# Changing an antibody Fv against a DHHA1 domain protein

The target is a DHHA1 domain protein from Faecalibacterium duncaniae: MEASFVAVQVGSGVNISARSLGAVNVQVIMESLGGGGHQTMAAAQLKHITPEAARARIQTAIDQYRESQKKPLSKNEPESRKKEKQG

The starting Fv, with heavy (HC) and light (LC) chains each numbered sequentially: VH: QVQLVESGGGVVQPGRSLRLSCAASGFTLSKYSMHWVRQAPGKGLEWVAIIIRITGNDYYADSVKGRFTISRDNSKNTLHLQMNSLRAEDTAIYYCAREDTAVINNQLAQWMAVWGQGTTVTVSS VL: QSVLTQPPSVSEAPRQRVTISCSGSSSKVDINRVNWYQQFPGKAPKLLIYYNSRRASGVSDRFSGSKSGTSASLAISGLQSEDEAYYYCAAREIGSARRVFGGGTKLTVL

Folding the sequences together gives this model.
Amino acid sequence: MEASFVAVQVGSGVNISARSLGAVNVQVIMESLGGGGHQTMAAAQLKHITPEAARARIQTAIDQYRESQKKPLSKNEPESRKKEKQG
Amino acid sequence: QVQLVESGGGVVQPGRSLRLSCAASGFTLSKYSMHWVRQAPGKGLEWVAIIIRITGNDYYADSVKGRFTISRDNSKNTLHLQMNSLRAEDTAIYYCAREDTAVINNQLAQWMAVWGQGTTVTVSS
Amino acid sequence: QSVLTQPPSVSEAPRQRVTISCSGSSSKVDINRVNWYQQFPGKAPKLLIYYNSRRASGVSDRFSGSKSGTSASLAISGLQSEDEAYYYCAAREIGSARRVFGGGTKLTVL
């Protein structure tokens, strides 16, 4: 398991905790959800959302992270609002 | 052509409310996190609020938390800032800005790539 | 009294080089991902540099960015009178979605 995400209902929202063994940068994923942390341990707080909807948002962020790791043959840095990396 | 145009500024008394709009053209607003940034006369830039594209969650500067609400109307491709309980120190030019992102060196890079020209809010008695 | 500190003003002669510093506590701001904005009086800010050293599209290579330790710098070479403006650094607060701008630096070309 490269990374784990735990979603816990808190009030009307959800707190997410993320951990990785190092290969997955959970900081990128959590920052895209409005949270933060470190490369192997990060968190986010989602407002007014059920745990099921929160898991869908987490999966969207994971999928976008994975897409950003599929670099083409170019070594070039992304061009800001690149479509493949943020939609 | 990508463009942001703010509107809804004006002169209001302290304690009143005002609603700003930011019309986006040339891109789908809901695909980007969006910001409000303000600048008081003769002062620097102050970040005010963000709405996150993936979650729609909103975050605020401490100076406006509880009084201002950022929102979006995706059907009209428009961002809003509802400003309640206005104070003299809220007097500023208000800019909306589109956030672009990229993953660089395995970090999330985020910057305000597109700015409107601003709308002026004056709170005076 | 921003958590990102910039000198209030800098000045230098035409055709020379100037640097503008931006520093902050690494416990409060992510000084490893700094953006730079230019603002002419009466105009909206414009992105110059993102992610420390990447120039935005259309920005002259006379503008460059760098970082070292707890500090970021914007350098402008070949100074022209058209470079007179305010310059702002910006970064994300640690652990949140909030952003912070430095206090801004007024550049004067003498």

All structures and effects described here are computed predictions, not measurements.

## Candidate 1

HC I54→Y and T55→I alter CDR-H2. HC I54 nestles among target helix residues S32, L33, R57, T60 and A61, its backbone hydrogen-bonding to R57, while HC T55 touches target L33 and L46.

The pair is predicted to be tolerated, and the starting design remains the current lead. The tyrosine only grazes target R57 and Q64, while the isoleucine rests against L46 and R57. The thinner contacts do not explain the unchanged result.

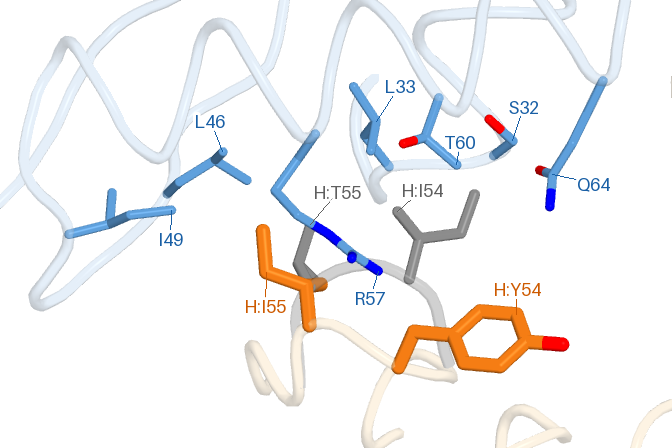
HC I54→Y and T55→I near target L33, L46 and R57, with old side chains gray, new ones orange and target residues blue. Only one of the repeated predictions is pictured each time, with dashes for its possible hydrogen bonds; the description keeps to bonds found in a majority of the models.

## Candidate 2

The changes are HC Y59→K, HC N106→S and LC Y50→T. HC Y59 lies against target G34 and hydrogen-bonds to the Q45 backbone. HC N106 rests on target N25 and bonds to it through its own backbone. LC Y50, in the framework, has no steady contact.

Together they are predicted to be damaging. The Fv repositions, lysine merely brushes target G34, and serine keeps only the backbone bond. Lost packing may outweigh a new salt bridge between LC R92 and target E31.

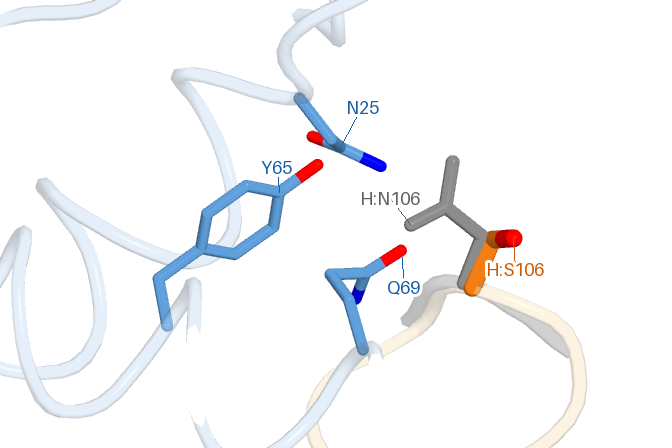
HC N106→S with target N25, Y65 and Q69.

## Candidate 3

HC T55→V comes with HC L108→S. The threonine touches target L33 and L46, and the CDR-H3 leucine covers target V28, E31 and S32.

The prediction is strongly damaging. Valine meets target R57, serine hardly reaches V28 and E31, and the Fv moves, pulling HC I52 and I54 off target L33 while forming hydrogen bonds elsewhere. Since candidate 1 accepts a similar branched residue at HC 55, the small, polar serine is the likelier cause.

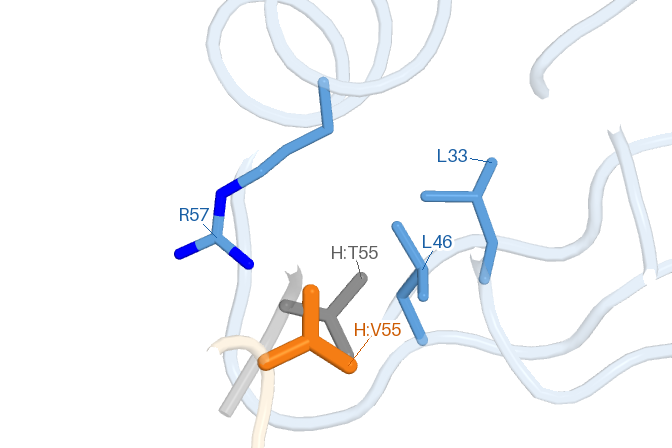
HC T55→V with target L33, L46 and R57.

## Candidate 4

This candidate combines HC Y59→F, LC Y50→L and LC R92→E. HC Y59 engages target G34 and Q45, and LC Y50 makes no lasting contact. LC R92, in CDR-L3, lies along target E31 and hydrogen-bonds to the backbones of E31 and G35.

The set is predicted to be severely damaging, with no reliable binding mode. Phenylalanine lacks tyrosine's hydroxyl, and glutamate would bring negative charge toward target E31 while being unable to donate arginine's hydrogen bonds. Either could contribute.

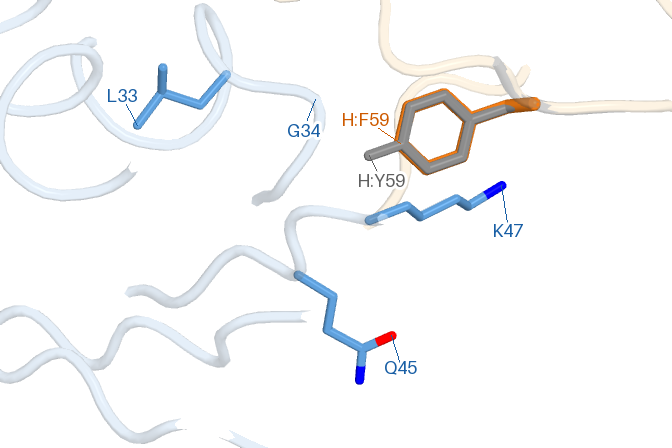
HC Y59→F, overlaid on the current lead's pose, with target L33, G34, Q45 and K47.

## Candidate 5

Here the changes are HC D58→T, Y59→D and D100→Y. HC D58 holds target K47 through a salt bridge and a backbone hydrogen bond, beside HC Y59's contacts with target G34 and Q45. HC D100 has no stable partner on the target.

A heavily damaging effect is predicted, and the complex cannot be modelled with confidence. Removing both the charge pairing and the neighboring ring may loosen CDR-H2 from the target strand, though the new tyrosine could also interfere.

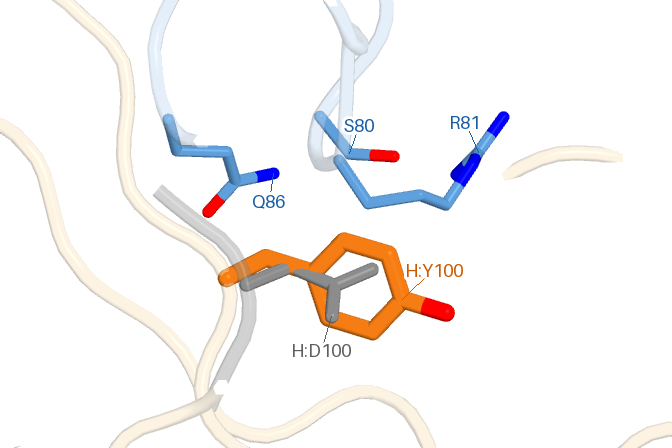
HC D100→Y, superimposed on the current lead's pose, with target S80, R81 and Q86.

## Candidate 6

HC Q107→L is paired with LC D30→N. The glutamine skims target V28, and the CDR-L1 aspartate makes no consistent contact.

Both together are predicted to be tolerated, leaving the current lead in place. The Fv settles a little differently, and leucine only brushes target Q27 and V28. These positions seem too peripheral for the changes to matter much.

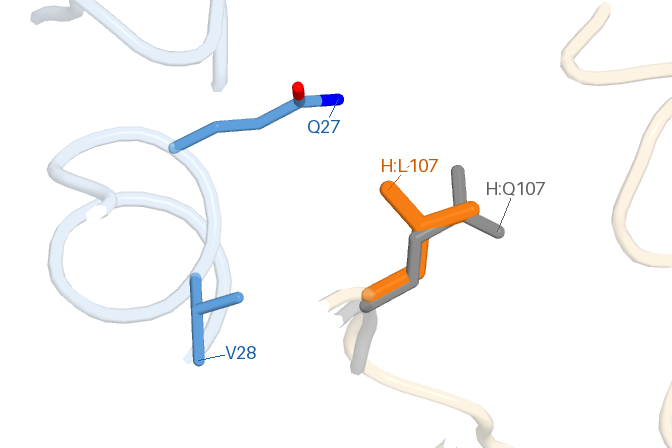
HC Q107→L with target Q27 and V28.

## Candidate 7

HC S33→N alters a CDR-H1 residue with no steady target contact, and HC R53→K replaces a CDR-H2 arginine that hydrogen-bonds to target Q64.

This combination is predicted to be advantageous and becomes the current lead. Lysine bonds to the backbone of target Q86, near the C-terminus, asparagine still has no regular target partner, and HC T55 loses target L33. These contacts offer no clear reason for the gain, and neither change can be credited alone.

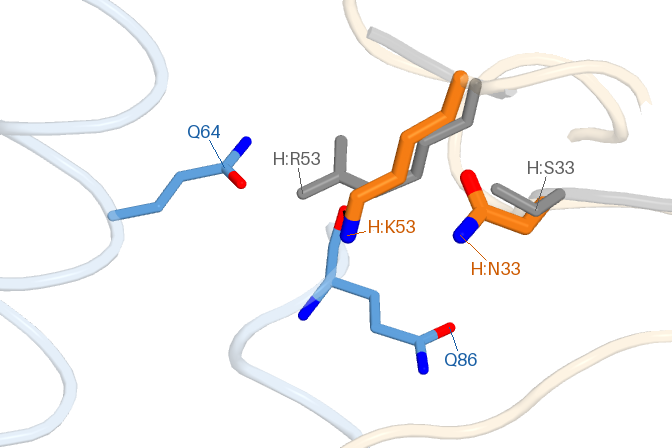
HC R53→K and S33→N with target Q64 and Q86.

## Candidate 8

The only change is HC I52→L, where isoleucine sits against target L33 and G34.

It is predicted to be advantageous and is carried into the current lead. The Fv adjusts its position, leucine retains only target L33, and HC T101 loses a hydrogen bond to target Q86. No added contact explains the benefit. Leucine is the same size but branches farther from the backbone, which may fit better against target L33.

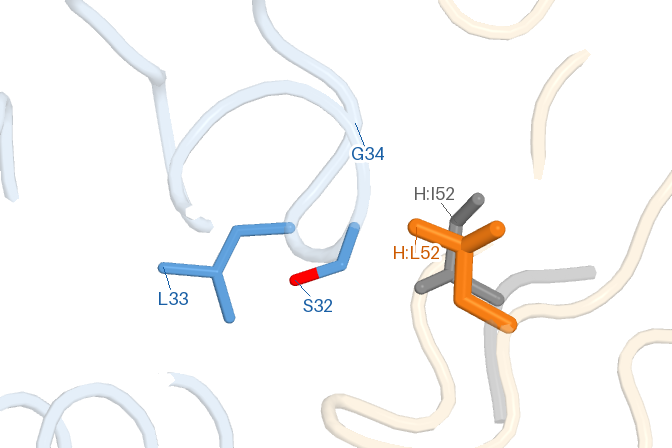
HC I52→L with target S32, L33 and G34.

## Candidate 9

LC R33→E reverses the charge of a CDR-L1 residue that forms a salt bridge with target E31.

This single change is predicted to be severely damaging, and no dependable complex emerges. It probably turns attraction into repulsion, suggesting that target E31 needs a positive partner here, or at least no negative one.

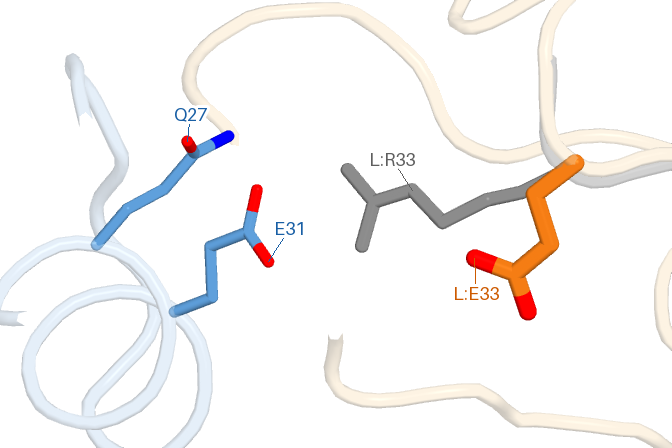
LC R33→E, placed on the current lead's pose, with target Q27 and E31.

## Candidate 10

HC Y59→N accompanies LC A97→G. In the current lead, the tyrosine leans on target K47, and the alanine lightly touches target G34.

The predicted effect is damaging. Neither smaller residue keeps a steady contact, and LC R92 trades its hydrogen bond to the target E31 backbone for a salt bridge. Losing the ring that covers the lysine's hydrocarbon stem is a plausible cause, though glycine may also loosen CDR-L3.

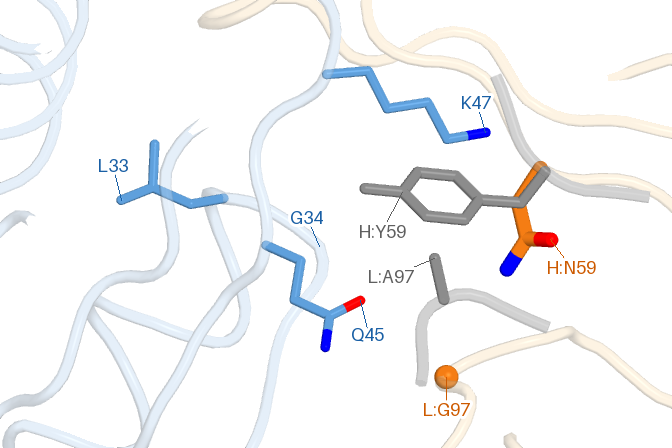
HC Y59→N and LC A97→G with target L33, G34, Q45 and K47.

## Candidate 11

This candidate carries HC L108→K, LC R92→N and LC G95→Y. The leucine covers target V28, E31 and S32, the arginine bonds to the target backbone at E31 and G35, and the glycine skirts target G34, G35 and G36.

The trio is predicted to be highly damaging, with no credible placement of the Fv. Lysine puts charge on a partly nonpolar patch, asparagine lacks arginine's reach, and tyrosine may crowd the target loop. Their effects cannot be separated.

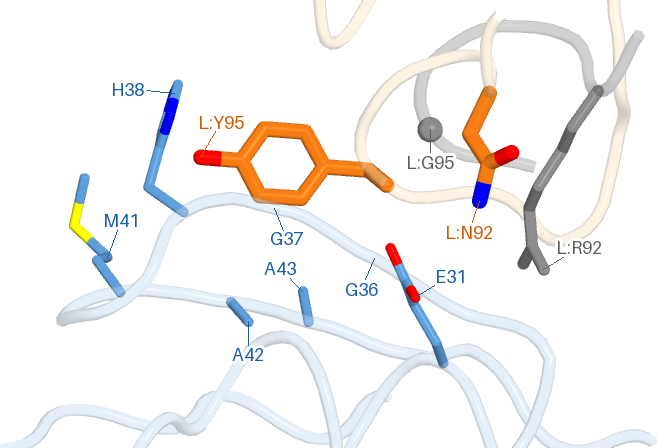
LC G95→Y and R92→N with target E31, G36, G37 and H38.

## Candidate 12

HC T101→S joins LC G95→N and S96→T. HC T101 now has no lasting target contact, while both LC residues lie at the fringe of the target's glycine-rich loop, near G34 and G35.

Predicted to be advantageous, all three changes enter the current lead. LC N95 settles against target G36 and hydrogen-bonds to the G37 backbone, while the other two positions gain no contacts. Glycines leave their backbone accessible to a compact polar side chain, so asparagine is the likeliest contributor, although it is not tested alone.

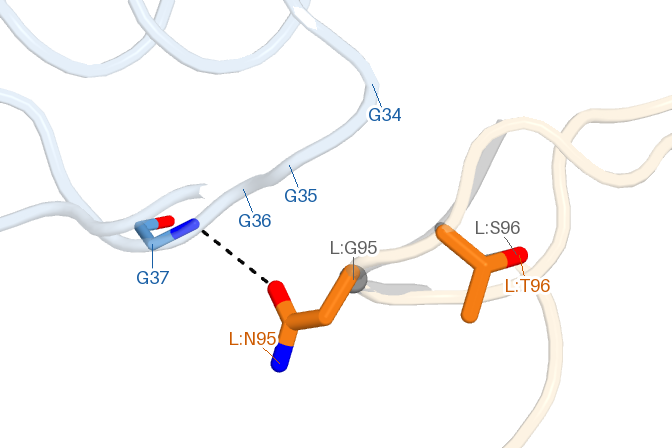
LC G95→N and S96→T with target G34, G35, G36 and G37.

## Candidate 13

The changes are HC N57→E and N106→G. HC N57 touches target K47 and bonds to its backbone. HC N106 rests on target N25, now hydrogen-bonding through both side chain and backbone.

This pair is predicted to be damaging. Glutamate keeps its bond and adds a salt bridge to target K47, but glycine retains only the backbone link to N25. HC Y59 also leaves target K47, and HC V103 leaves target S68. The lost packing and a more flexible CDR-H3 may cost more than the charge pair returns.

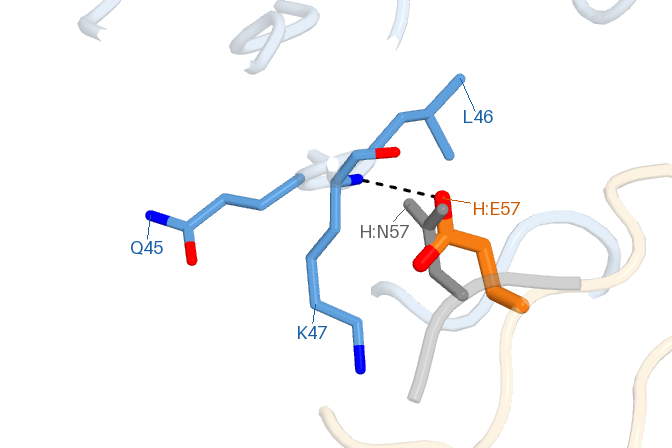
HC N57→E with target Q45, L46 and K47.

## Candidate 14

HC L108→H is made alone, replacing the leucine over target V28, E31 and S32.

The prediction is strongly damaging. Histidine still meets target V28 and S32 but loses E31. Farther away, HC N57 loses its bond to target K47, HC V103 leaves target S68, and LC N95 lifts off target G36. A flat, polar ring apparently fits this helix face poorly, unsettling other loops too.

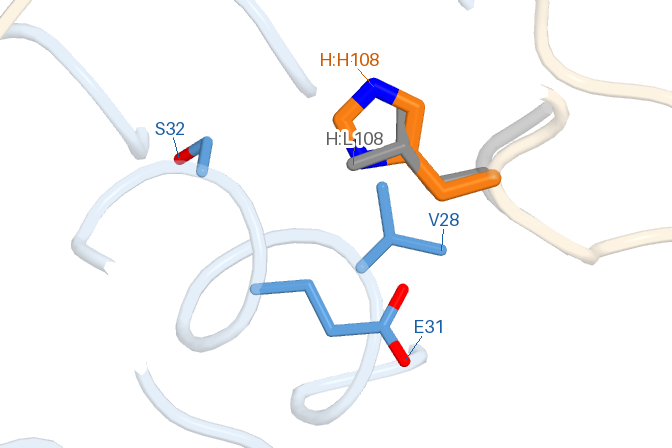
HC L108→H with target V28, E31 and S32.

## Candidate 15

HC L52→F, HC Y59→F and LC R92→S come together. The old residues contact target L33, target K47, and target E31 and G35, respectively.

Their combined effect is predicted to be severely damaging, leaving no trustworthy binding mode. Serine is probably too short to replace arginine's hydrogen bonds, echoing the other candidates that remove LC R92. A bulky ring at HC 52 or the missing hydroxyl at HC 59 could also contribute.

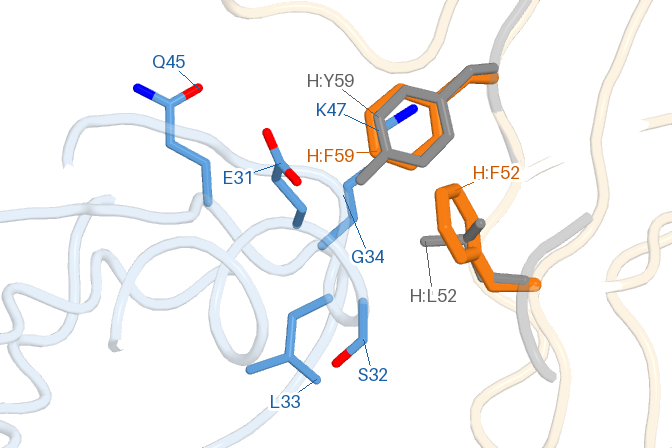
HC Y59→F and L52→F, overlaid on the current lead's pose, with target L33, G34, Q45 and K47.

## Candidate 16

HC N106→G, HC L108→T and LC R33→V replace residues that bond to target N25, cover target V28, E31 and S32, and pair with the charge of target E31, respectively.

This set is predicted to be heavily damaging. The Fv moves, glycine keeps only its backbone bond, threonine exchanges packing for a hydrogen bond to target E31, and valine has no steady contact. LC R92 forms a salt bridge with target E31 but releases the target backbone. The new polar contacts seem a poor substitute for those lost.

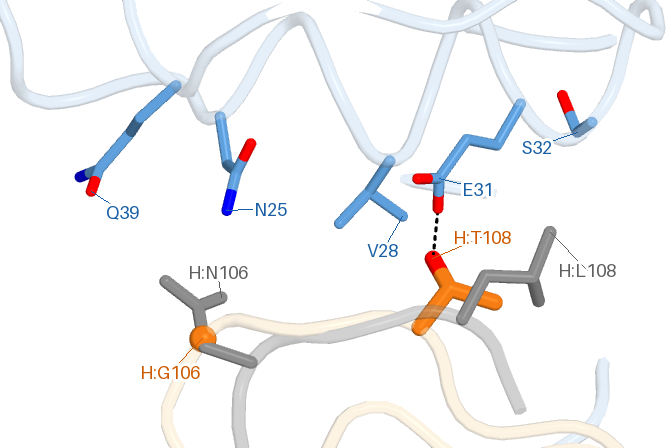
HC L108→T and N106→G with target N25, V28, E31 and S32.

## The final design and what the target wants

Candidate 12 is the best overall, combining HC S33→N, I52→L, R53→K and T101→S with LC G95→N and S96→T. It is predicted to be strongly advantageous over the start, with a confidently modelled interface.

Its sequence is: VH: QVQLVESGGGVVQPGRSLRLSCAASGFTLSKYNMHWVRQAPGKGLEWVAIILKITGNDYYADSVKGRFTISRDNSKNTLHLQMNSLRAEDTAIYYCAREDSAVINNQLAQWMAVWGQGTTVTVSS VL: QSVLTQPPSVSEAPRQRVTISCSGSSSKVDINRVNWYQQFPGKAPKLLIYYNSRRASGVSDRFSGSKSGTSASLAISGLQSEDEAYYYCAAREINTARRVFGGGTKLTVL

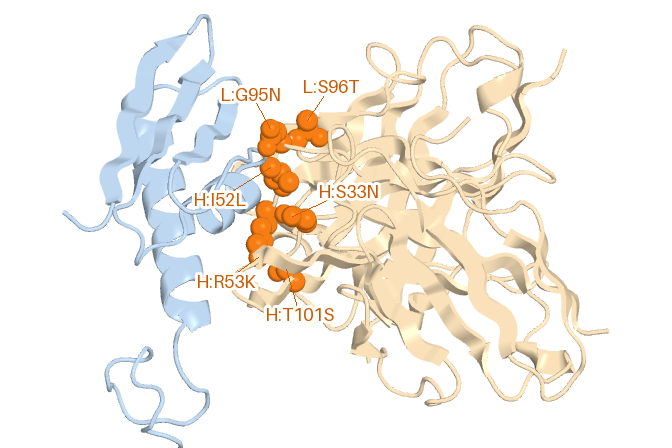
The whole final complex, with the target pale blue, the Fv pale orange and side chains that differ from the start as orange spheres.

The predictions favor aliphatic side chains against the target's helices: leucine at HC 108 over V28, E31 and S32, and leucine at HC 52 against L33. HC I54 fills the neighboring surface, though tyrosine is tolerated there alongside HC T55→I.

Around target E31 and the glycine-rich loop, they favor positive charge and hydrogen-bond donors: arginines at LC 33 and 92, and probably asparagine at LC 95. Target K47 is best served by HC N57, D58 and Y59, and target N25 by HC N106. Apart from LC R33, the evidence for these polar positions comes from combined changes.

The predictions argue most directly against an acidic residue at LC 33 or histidine at HC 108. Every other polar replacement at HC 108, and every replacement of HC Y59, HC N106 or LC R92, also appears only in damaging candidates. Close packing and hydrogen bonds to the target backbone appear worth keeping, even when giving them up would add a salt bridge.